Interviewer: A valine at the end of a helix sits against the nanobody's first binding loop. It belongs to the target, a DNA-binding transcriptional regulator of the HxlR family.

The target sequence is: MSGNNGPPADHEPRGRTTSEDIRARRESLSEDDRAAVEETVAELLDVLGKTHAMAVLSEFAVAEEPLRFSDLQSTLDVPPNTLSTRLSELTEAGLLVRESHDEVPPRVVYEPTEKAEGLFPAFGYLHEWAIEQATDR

The starting nanobody is: EVQLVESGGGLVQPGGSLTLSCAASGFRIRYMILAWYRQAPGKKRELVAGVSPIGSTNYMDSVKGRFTISRDNAKNSVYLQMNSLRAEDTAVYYCAASSPFSPTRTYWGQGTLVTVSS

Folding the sequences together gives this model.
Amino acid sequence: MSGNNGPPADHEPRGRTTSEDIRARRESLSEDDRAAVEETVAELLDVLGKTHAMAVLSEFAVAEEPLRFSDLQSTLDVPPNTLSTRLSELTEAGLLVRESHDEVPPRVVYEPTEKAEGLFPAFGYLHEWAIEQATDR
Amino acid sequence: EVQLVESGGGLVQPGGSLTLSCAASGFRIRYMILAWYRQAPGKKRELVAGVSPIGSTNYMDSVKGRFTISRDNAKNSVYLQMNSLRAEDTAVYYCAASSPFSPTRTYWGQGTLVTVSS
Repeated sequence: MSGNNGPPADHEPRGRTTSEDIRARRESLSEDDRAAVEETVAELLDVLGKTHAMAVLSEFAVAEEPLRFSDLQSTLDVPPNTLSTRLSELTEAGLLVRESHDEVPPRVVYEPTEKAEGLFPAFGYLHEWAIEQATDR
Repeated sequence: EVQLVESGGGLVQPGGSLTLSCAASGFRIRYMILAWYRQAPGKKRELVAGVSPIGSTNYMDSVKGRFTISRDNAKNSVYLQMNSLRAEDTAVYYCAASSPFSPTRTYWGQGTLVTVSS
């Protein structure tokens, strides 16, 4: 079943009612609001499309505590310069919050925002789609 | 400490039922792929059932219609309801959790033994 070719669009975790709710909300938007929504998606994809960006952000989806740079280094095979840049980009996009605590030396941690928490379910959909594409030859 | 702990295994007669449980601590399962694997003596570990973060399930052919995987994100737990058990289902059952986009980050439980015997 899940090996079928093509998008898994028919596979919806919330069923038909959820899809119809989203459709109705989209159709009620003004033209300016619809353009803003499309731009928001495009900007998100620009950030998440960078090498390792999804992997870095995904670590926050499973973490119970704020993460330091060193925590991410220990779990990801990502060059330090790239990891630093991705964290900065994710923070500027409003997906992470960087906090510096007064210690000697200062302790810097990152944690996901509510904006990021709202995205984490979409990672499941994307992963399911990707499995179908990569395994359906 | 990151940990998966299985429970609910035991001895059961053919045709019987068992519910396996797996409790996670030290990480959130909500956005992870969850699975049950099993390994019988002298055999390779095999995927029994999986459930994605969005609730999509998959089962090996020989357990379809008899086994049900479920997740309870609020309790940070995953379950395997096993009905109509057969001798061939005898194995050590393992709980596994993996990140969708960090495949090298897979957590494994210690396993729970299920024996189906007359």

How do they meet?

Designer: All structures and outcomes here are model predictions, and experiments might disagree. Numbering runs sequentially along each chain, with no antibody scheme. The binder's CDR1 loop lies against that valine, V62. CDR2 meets target G124, Y125 and E128, while CDR3 reaches target M54, E59, F123, L126 and H127.

Interviewer: Assume the binder takes F to R at position 27, M to F at 32 and S to G at 99. F27 grazes target V62 and E64, M32 rests on V62, and S99 brushes target S58. Is binding predicted to drop?

Designer: Yes, it's predicted to drop sharply, leaving no reliable pose. Added charge and bulk near V62 may be responsible, but the mutations can't be judged separately.

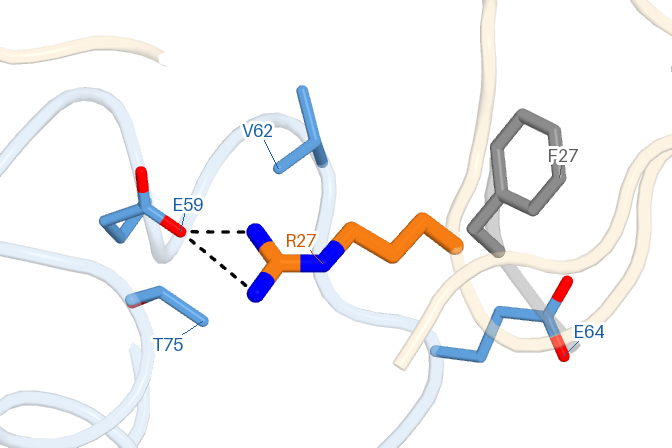
F to R at position 27 near target E59, V62, E64 and T75, with the old side chain gray, the new one orange and target residues blue. Throughout, dashed lines are the polar contacts of just the one model drawn; the description keeps to bonds found in a majority of the models.

Interviewer: Any binding penalty from F to L at position 27, replacing the ring that grazes target V62 and E64?

Designer: None; it's a predicted bonus, and this becomes the parent sequence for further mutations. L27 makes the same light contacts, and binder R28 now leans on target E64. The smaller side chain may let the loop settle differently.

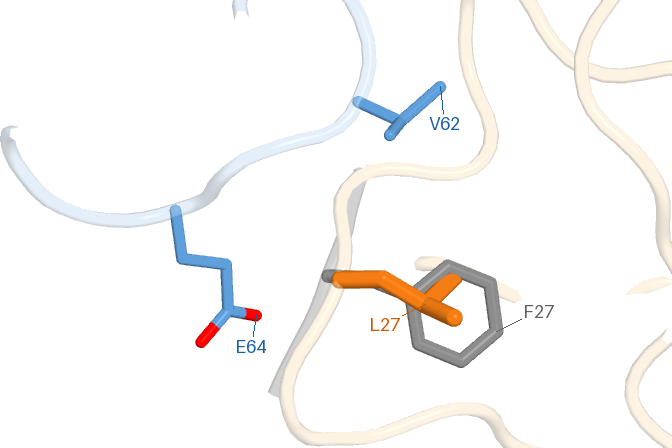
F to L at position 27, beside target V62 and E64.

Interviewer: Take Y to R at position 31, T to I at 57 and S to D at 99. Y31 lies against target A61, F120 and P121, T57 has no steady partner, and S99 skims target S58 and V62. Does this variant have better affinity than the parent sequence?

Designer: No, far poorer predicted affinity, with no dependable pose. Putting a charge on Y31's nonpolar patch is a plausible cause, as is bringing aspartate near an acidic stretch of the target.

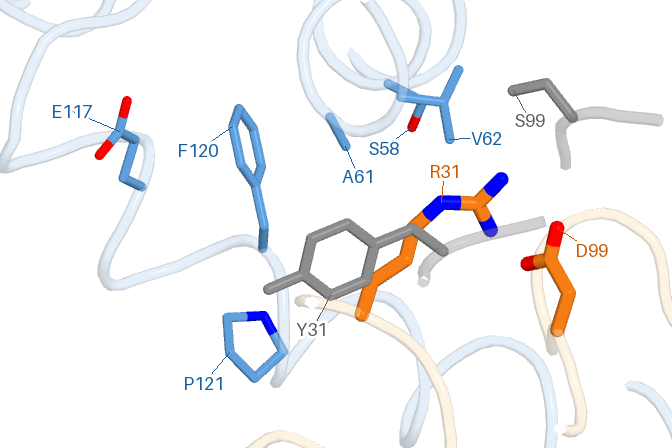
Y to R at position 31 and S to D at 99, with target S58, A61, V62, E117, F120 and P121.

Interviewer: Binder P103 sits on target L76. Does P to Q at position 103 weaken the interaction?

Designer: No, the modelled interaction is essentially unaffected, and the parent sequence stays. Q103 finds no lasting contact, which suggests that touching L76 contributes little.

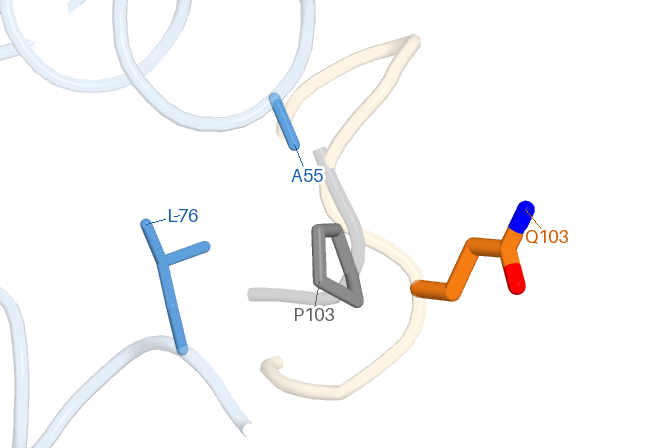
P to Q at position 103, near target A55 and L76.

Interviewer: Is binding impaired by M to L at position 32, where methionine rests on target V62?

Designer: Yes, it's predicted to be impaired. Leucine still rests on V62, so the contacts don't explain the loss. Its branched shape may fit less easily than flexible methionine.

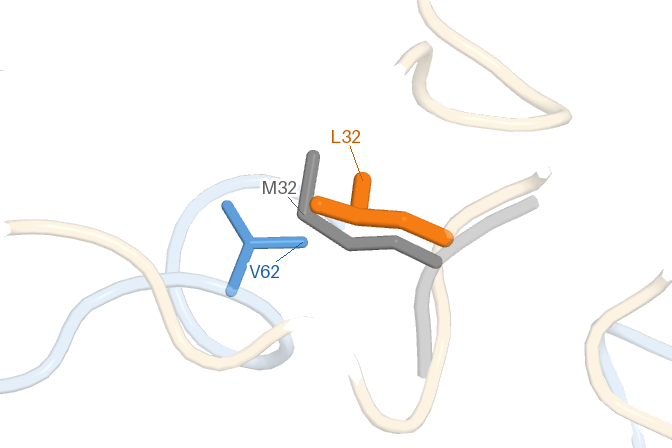
M to L at position 32, beside target V62.

Interviewer: Suppose I to V at position 54 comes with F to Y at 101. I54 covers target G124, Y125 and E128, and F101 nestles among target M54, F123, L126 and H127. Is binding predicted to drop?

Designer: Yes, it's predicted to drop. V54 keeps the same partners. Y101 leaves L126, picks up target A55 and S58, and hydrogen-bonds to the backbone of F123 and H127. Binder R105 gains a salt bridge to target E59 and contact with T75, while binder R28 loses target E64. The hydroxyl may pull the ring from its hydrophobic seat, though the shorter valine could also cost something.

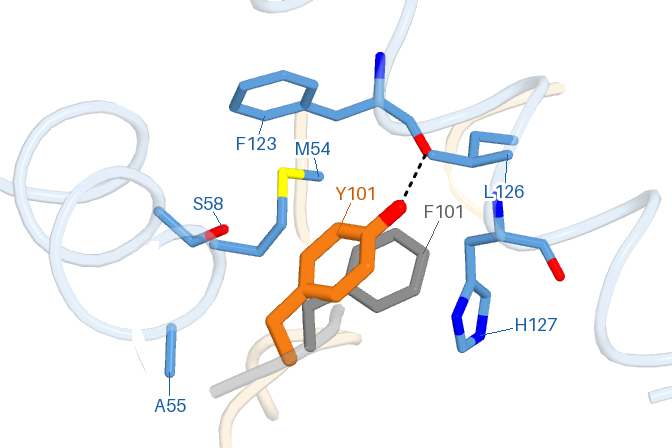
F to Y at position 101, among target M54, A55, S58, F123, L126 and H127.

Interviewer: Binder G26 just reaches target E64, and binder S52 hydrogen-bonds to target E128. Any penalty from G to N at position 26 with S to K at 52?

Designer: Yes, a large predicted penalty, and no trustworthy pose. Lysine might seem suited to glutamate, but it may be too long to replace serine's close hydrogen bond. Losing glycine could also strain CDR1.

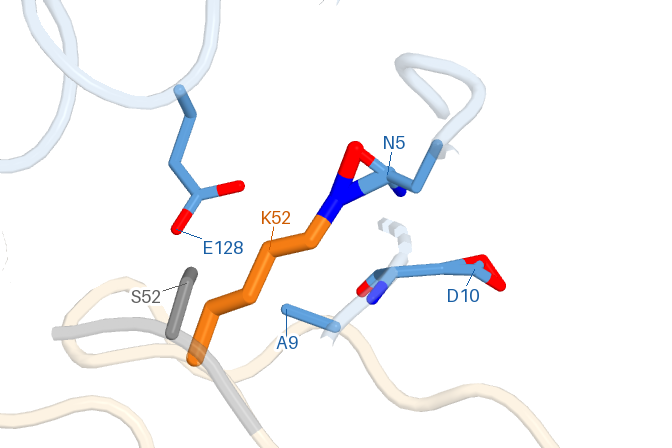
S to K at position 52, with target N5, A9, D10 and E128.

Interviewer: Consider R to F at position 28, S to E at 56 and T to Q at 104. R28 hydrogen-bonds to the target backbone at F60, A61 and A63, touches V62 and E64, and forms a salt bridge with E117. S56 hydrogen-bonds to target E128, and T104 grazes target T75. Is affinity better than the parent sequence's?

Designer: No, computed affinity is poorer. F28 keeps a backbone-to-backbone bond with V62 and lies along V62, A63 and E64, but arginine's polar network is gone. E56 touches E128 without the hydrogen bond, Q104 has no steady partner, and binder R105 settles on T75. Both the lost bonds and the neighbouring negative charges probably hurt.

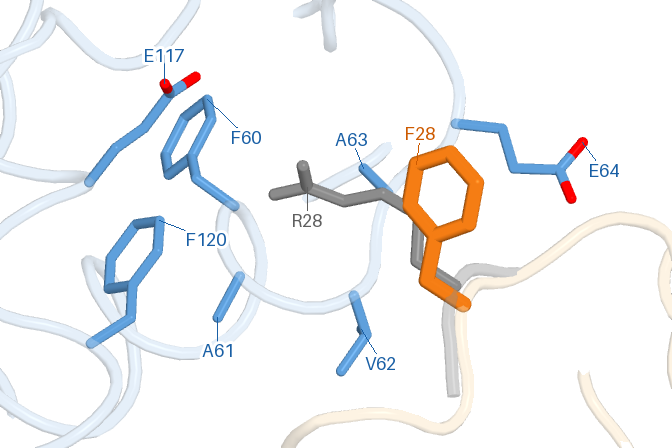
R to F at position 28, with target F60 through E64, E117 and F120.

Interviewer: Is binding impaired by G to Y at position 26, M to Y at 32 and P to W at 103? On the target, G26 brushes E64, M32 meets V62 and P103 meets L76.

Designer: Yes, severely impaired in the prediction, with no convincing placement. The large rings may not fit, though no single one can be blamed.

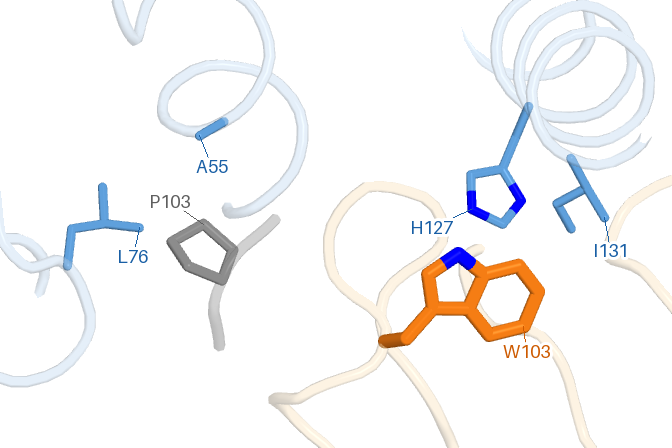
P to W at position 103, with the variant laid onto the earlier design's pose near target A55, L76, H127 and I131.

Interviewer: Assume R to G at position 28, P to L at 103 and R to G at 105. R28 holds the target backbone and E117, P103 sits on target L76, and R105 skims target S74 and T75. Is binding predicted to fall?

Designer: Yes, it's predicted to fall steeply, and no reliable pose emerges. Removing R28's network is the likeliest cause, although the glycines may also loosen both loops.

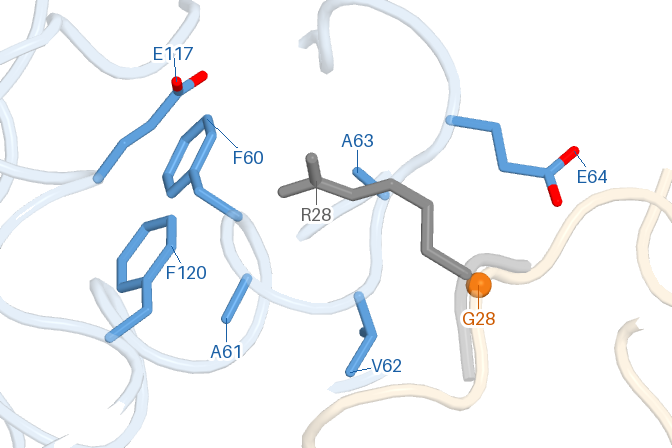
R to G at position 28, with target F60 through E64, E117 and F120.

Interviewer: Any penalty from R to N at position 28 with F to L at 101? That changes the arginine bridging to target E117 and the ring among target M54, F123, L126 and H127.

Designer: Yes, a predicted penalty. N28 holds only V62, backbone bond included. L101 loses M54, while binder S102 gains target A55. Both replacements seem too short to span their sites, and either could explain the loss.

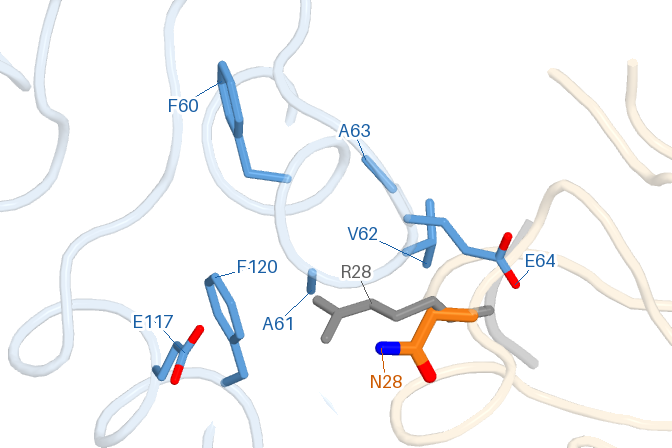
R to N at position 28, with target F60 through E64, E117 and F120.

Interviewer: Binder M32 rests on target V62, and binder I33 on target H127. Does M to L at position 32 with I to N at 33 give better affinity than the parent sequence has?

Designer: No, poorer expected affinity. L32 keeps V62, N33 hardly reaches H127, and binder R105 gains packing and a hydrogen bond with target T75. The leucine is already unfavorable alone, so asparagine's share is unclear.

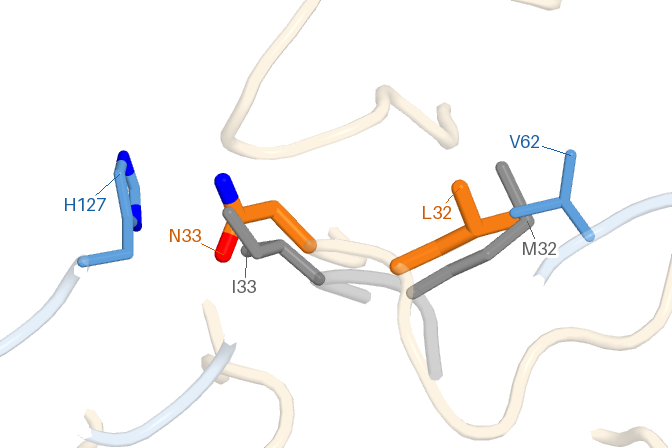
M to L at position 32 and I to N at 33, beside target V62 and H127.

Interviewer: Do S to A at position 99 and P to L at 100 weaken the interaction? S99 lightly touches target S58 and V62, and P100 leans on target H127.

Designer: No, the modelled interaction tightens, and both mutations join the parent sequence. L100 reaches target F123 as well as H127, and A99 only grazes V62, while binder I33 loses its packing against H127. Leucine's wider hydrophobic coverage may explain the gain, but alanine could contribute too.

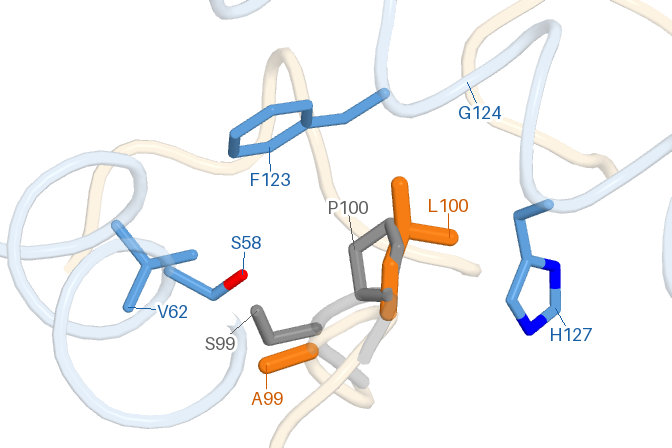
P to L at position 100 and S to A at 99, with target S58, V62, F123, G124 and H127.

Interviewer: Binder R105 now lies against target T75. Is binding impaired by R to S at position 105?

Designer: No, it's predicted to be preserved, and the parent sequence is unchanged. Serine gives up T75 and hydrogen-bonds to target E59, apparently an even trade.

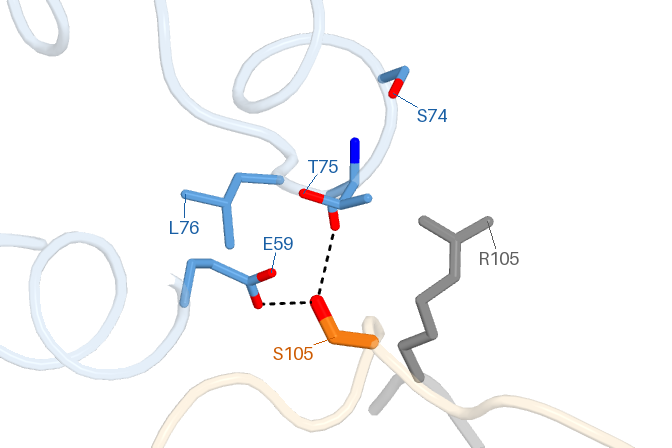
R to S at position 105, near target E59, S74, T75 and L76.

Interviewer: Assume L to F at position 27, M to G at 32 and R to S at 105 come together. L27 and M32 both press on target V62, and R105 on target T75. Is binding predicted to drop?

Designer: No, it's predicted to rise, making this the parent sequence. The restored F27 rests on V62, G32 scarcely touches it, and S105 both hydrogen-bonds to target E59 and contacts T75. Binder A99 now fits against target S58, E59 and V62, although binder R28 loses its bond to target F60 and its contact with E64.

Removing the side chain at 32 may let CDR3 move closer, which would fit the poor showing of variants with leucine or rings there. But glycine never appears alone, so the credit belongs to the combination.

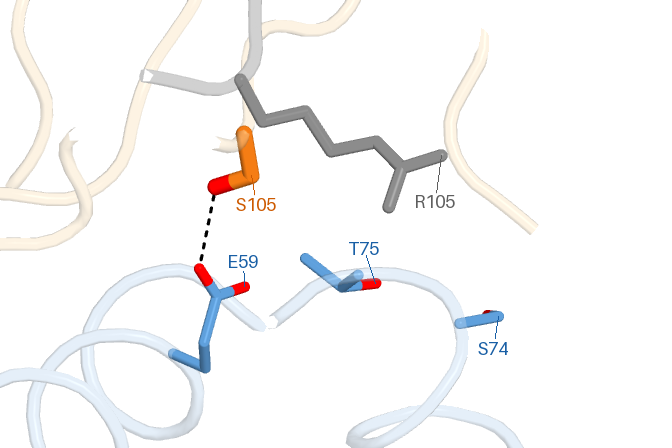
R to S at position 105, with target E59, S74 and T75.

Interviewer: Any penalty from R to S at position 30 and N to S at 58? Neither binder residue has a steady target contact.

Designer: None predicted, and no bonus either, so neither is kept. The serines find no lasting partners, which probably explains the indifference, though binder T104 loses contact with target D77.

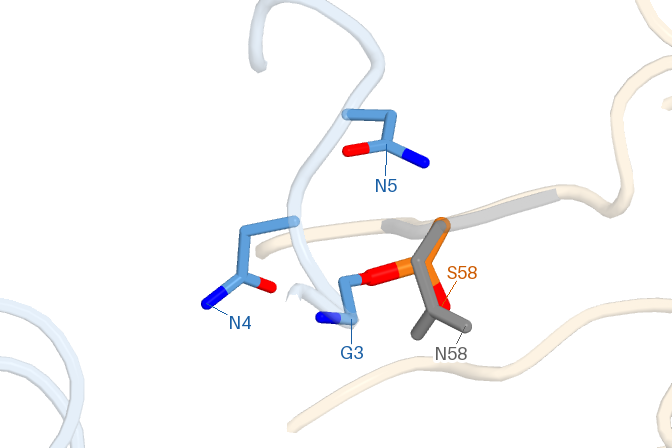
N to S at binder position 58, with the old binder laid onto the new pose near target G3, N4 and N5.

Interviewer: Which design comes out best overall?

Designer: The one carrying M to G at position 32, S to A at 99, P to L at 100 and R to S at 105, with position 27 back to F. Its predicted binding is far better than the start's, and its interface is modelled with confidence.

Its sequence is: EVQLVESGGGLVQPGGSLTLSCAASGFRIRYGILAWYRQAPGKKRELVAGVSPIGSTNYMDSVKGRFTISRDNAKNSVYLQMNSLRAEDTAVYYCAASALFSPTSTYWGQGTLVTVSS

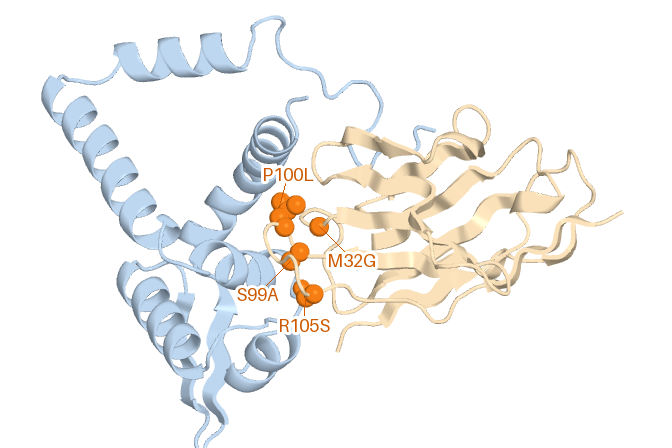
The whole final complex, with the target pale blue, the binder pale orange and side chains that differ from the start as orange spheres.

Interviewer: So what does this target want from a binder?

Designer: In CDR1, the predictions favor arginine at 28, linking the target backbone around V62 to E117, and tyrosine at 31 over target A61, F120 and P121. They favor a hydrophobic F or L at 27 and, in the best combination, glycine at 32. In CDR2, isoleucine at 54 covers the target helix, with small hydrogen-bonding side chains nearby for target E128.

In CDR3, they favor alanine at 99, leucine at 100 and phenylalanine at 101, the latter two covering target F123 and H127, plus serines at 102 and 105 for target E59. Binder positions 30 and 58 tolerate serine, and 103 tolerates glutamine.

They disfavor replacing R28 or F101, putting leucine or rings at 32, and adding charge at 27, 31, 52, 56 or 99. Of those warnings, only leucine at 32 rests on a single mutation; the others are inferred from combinations.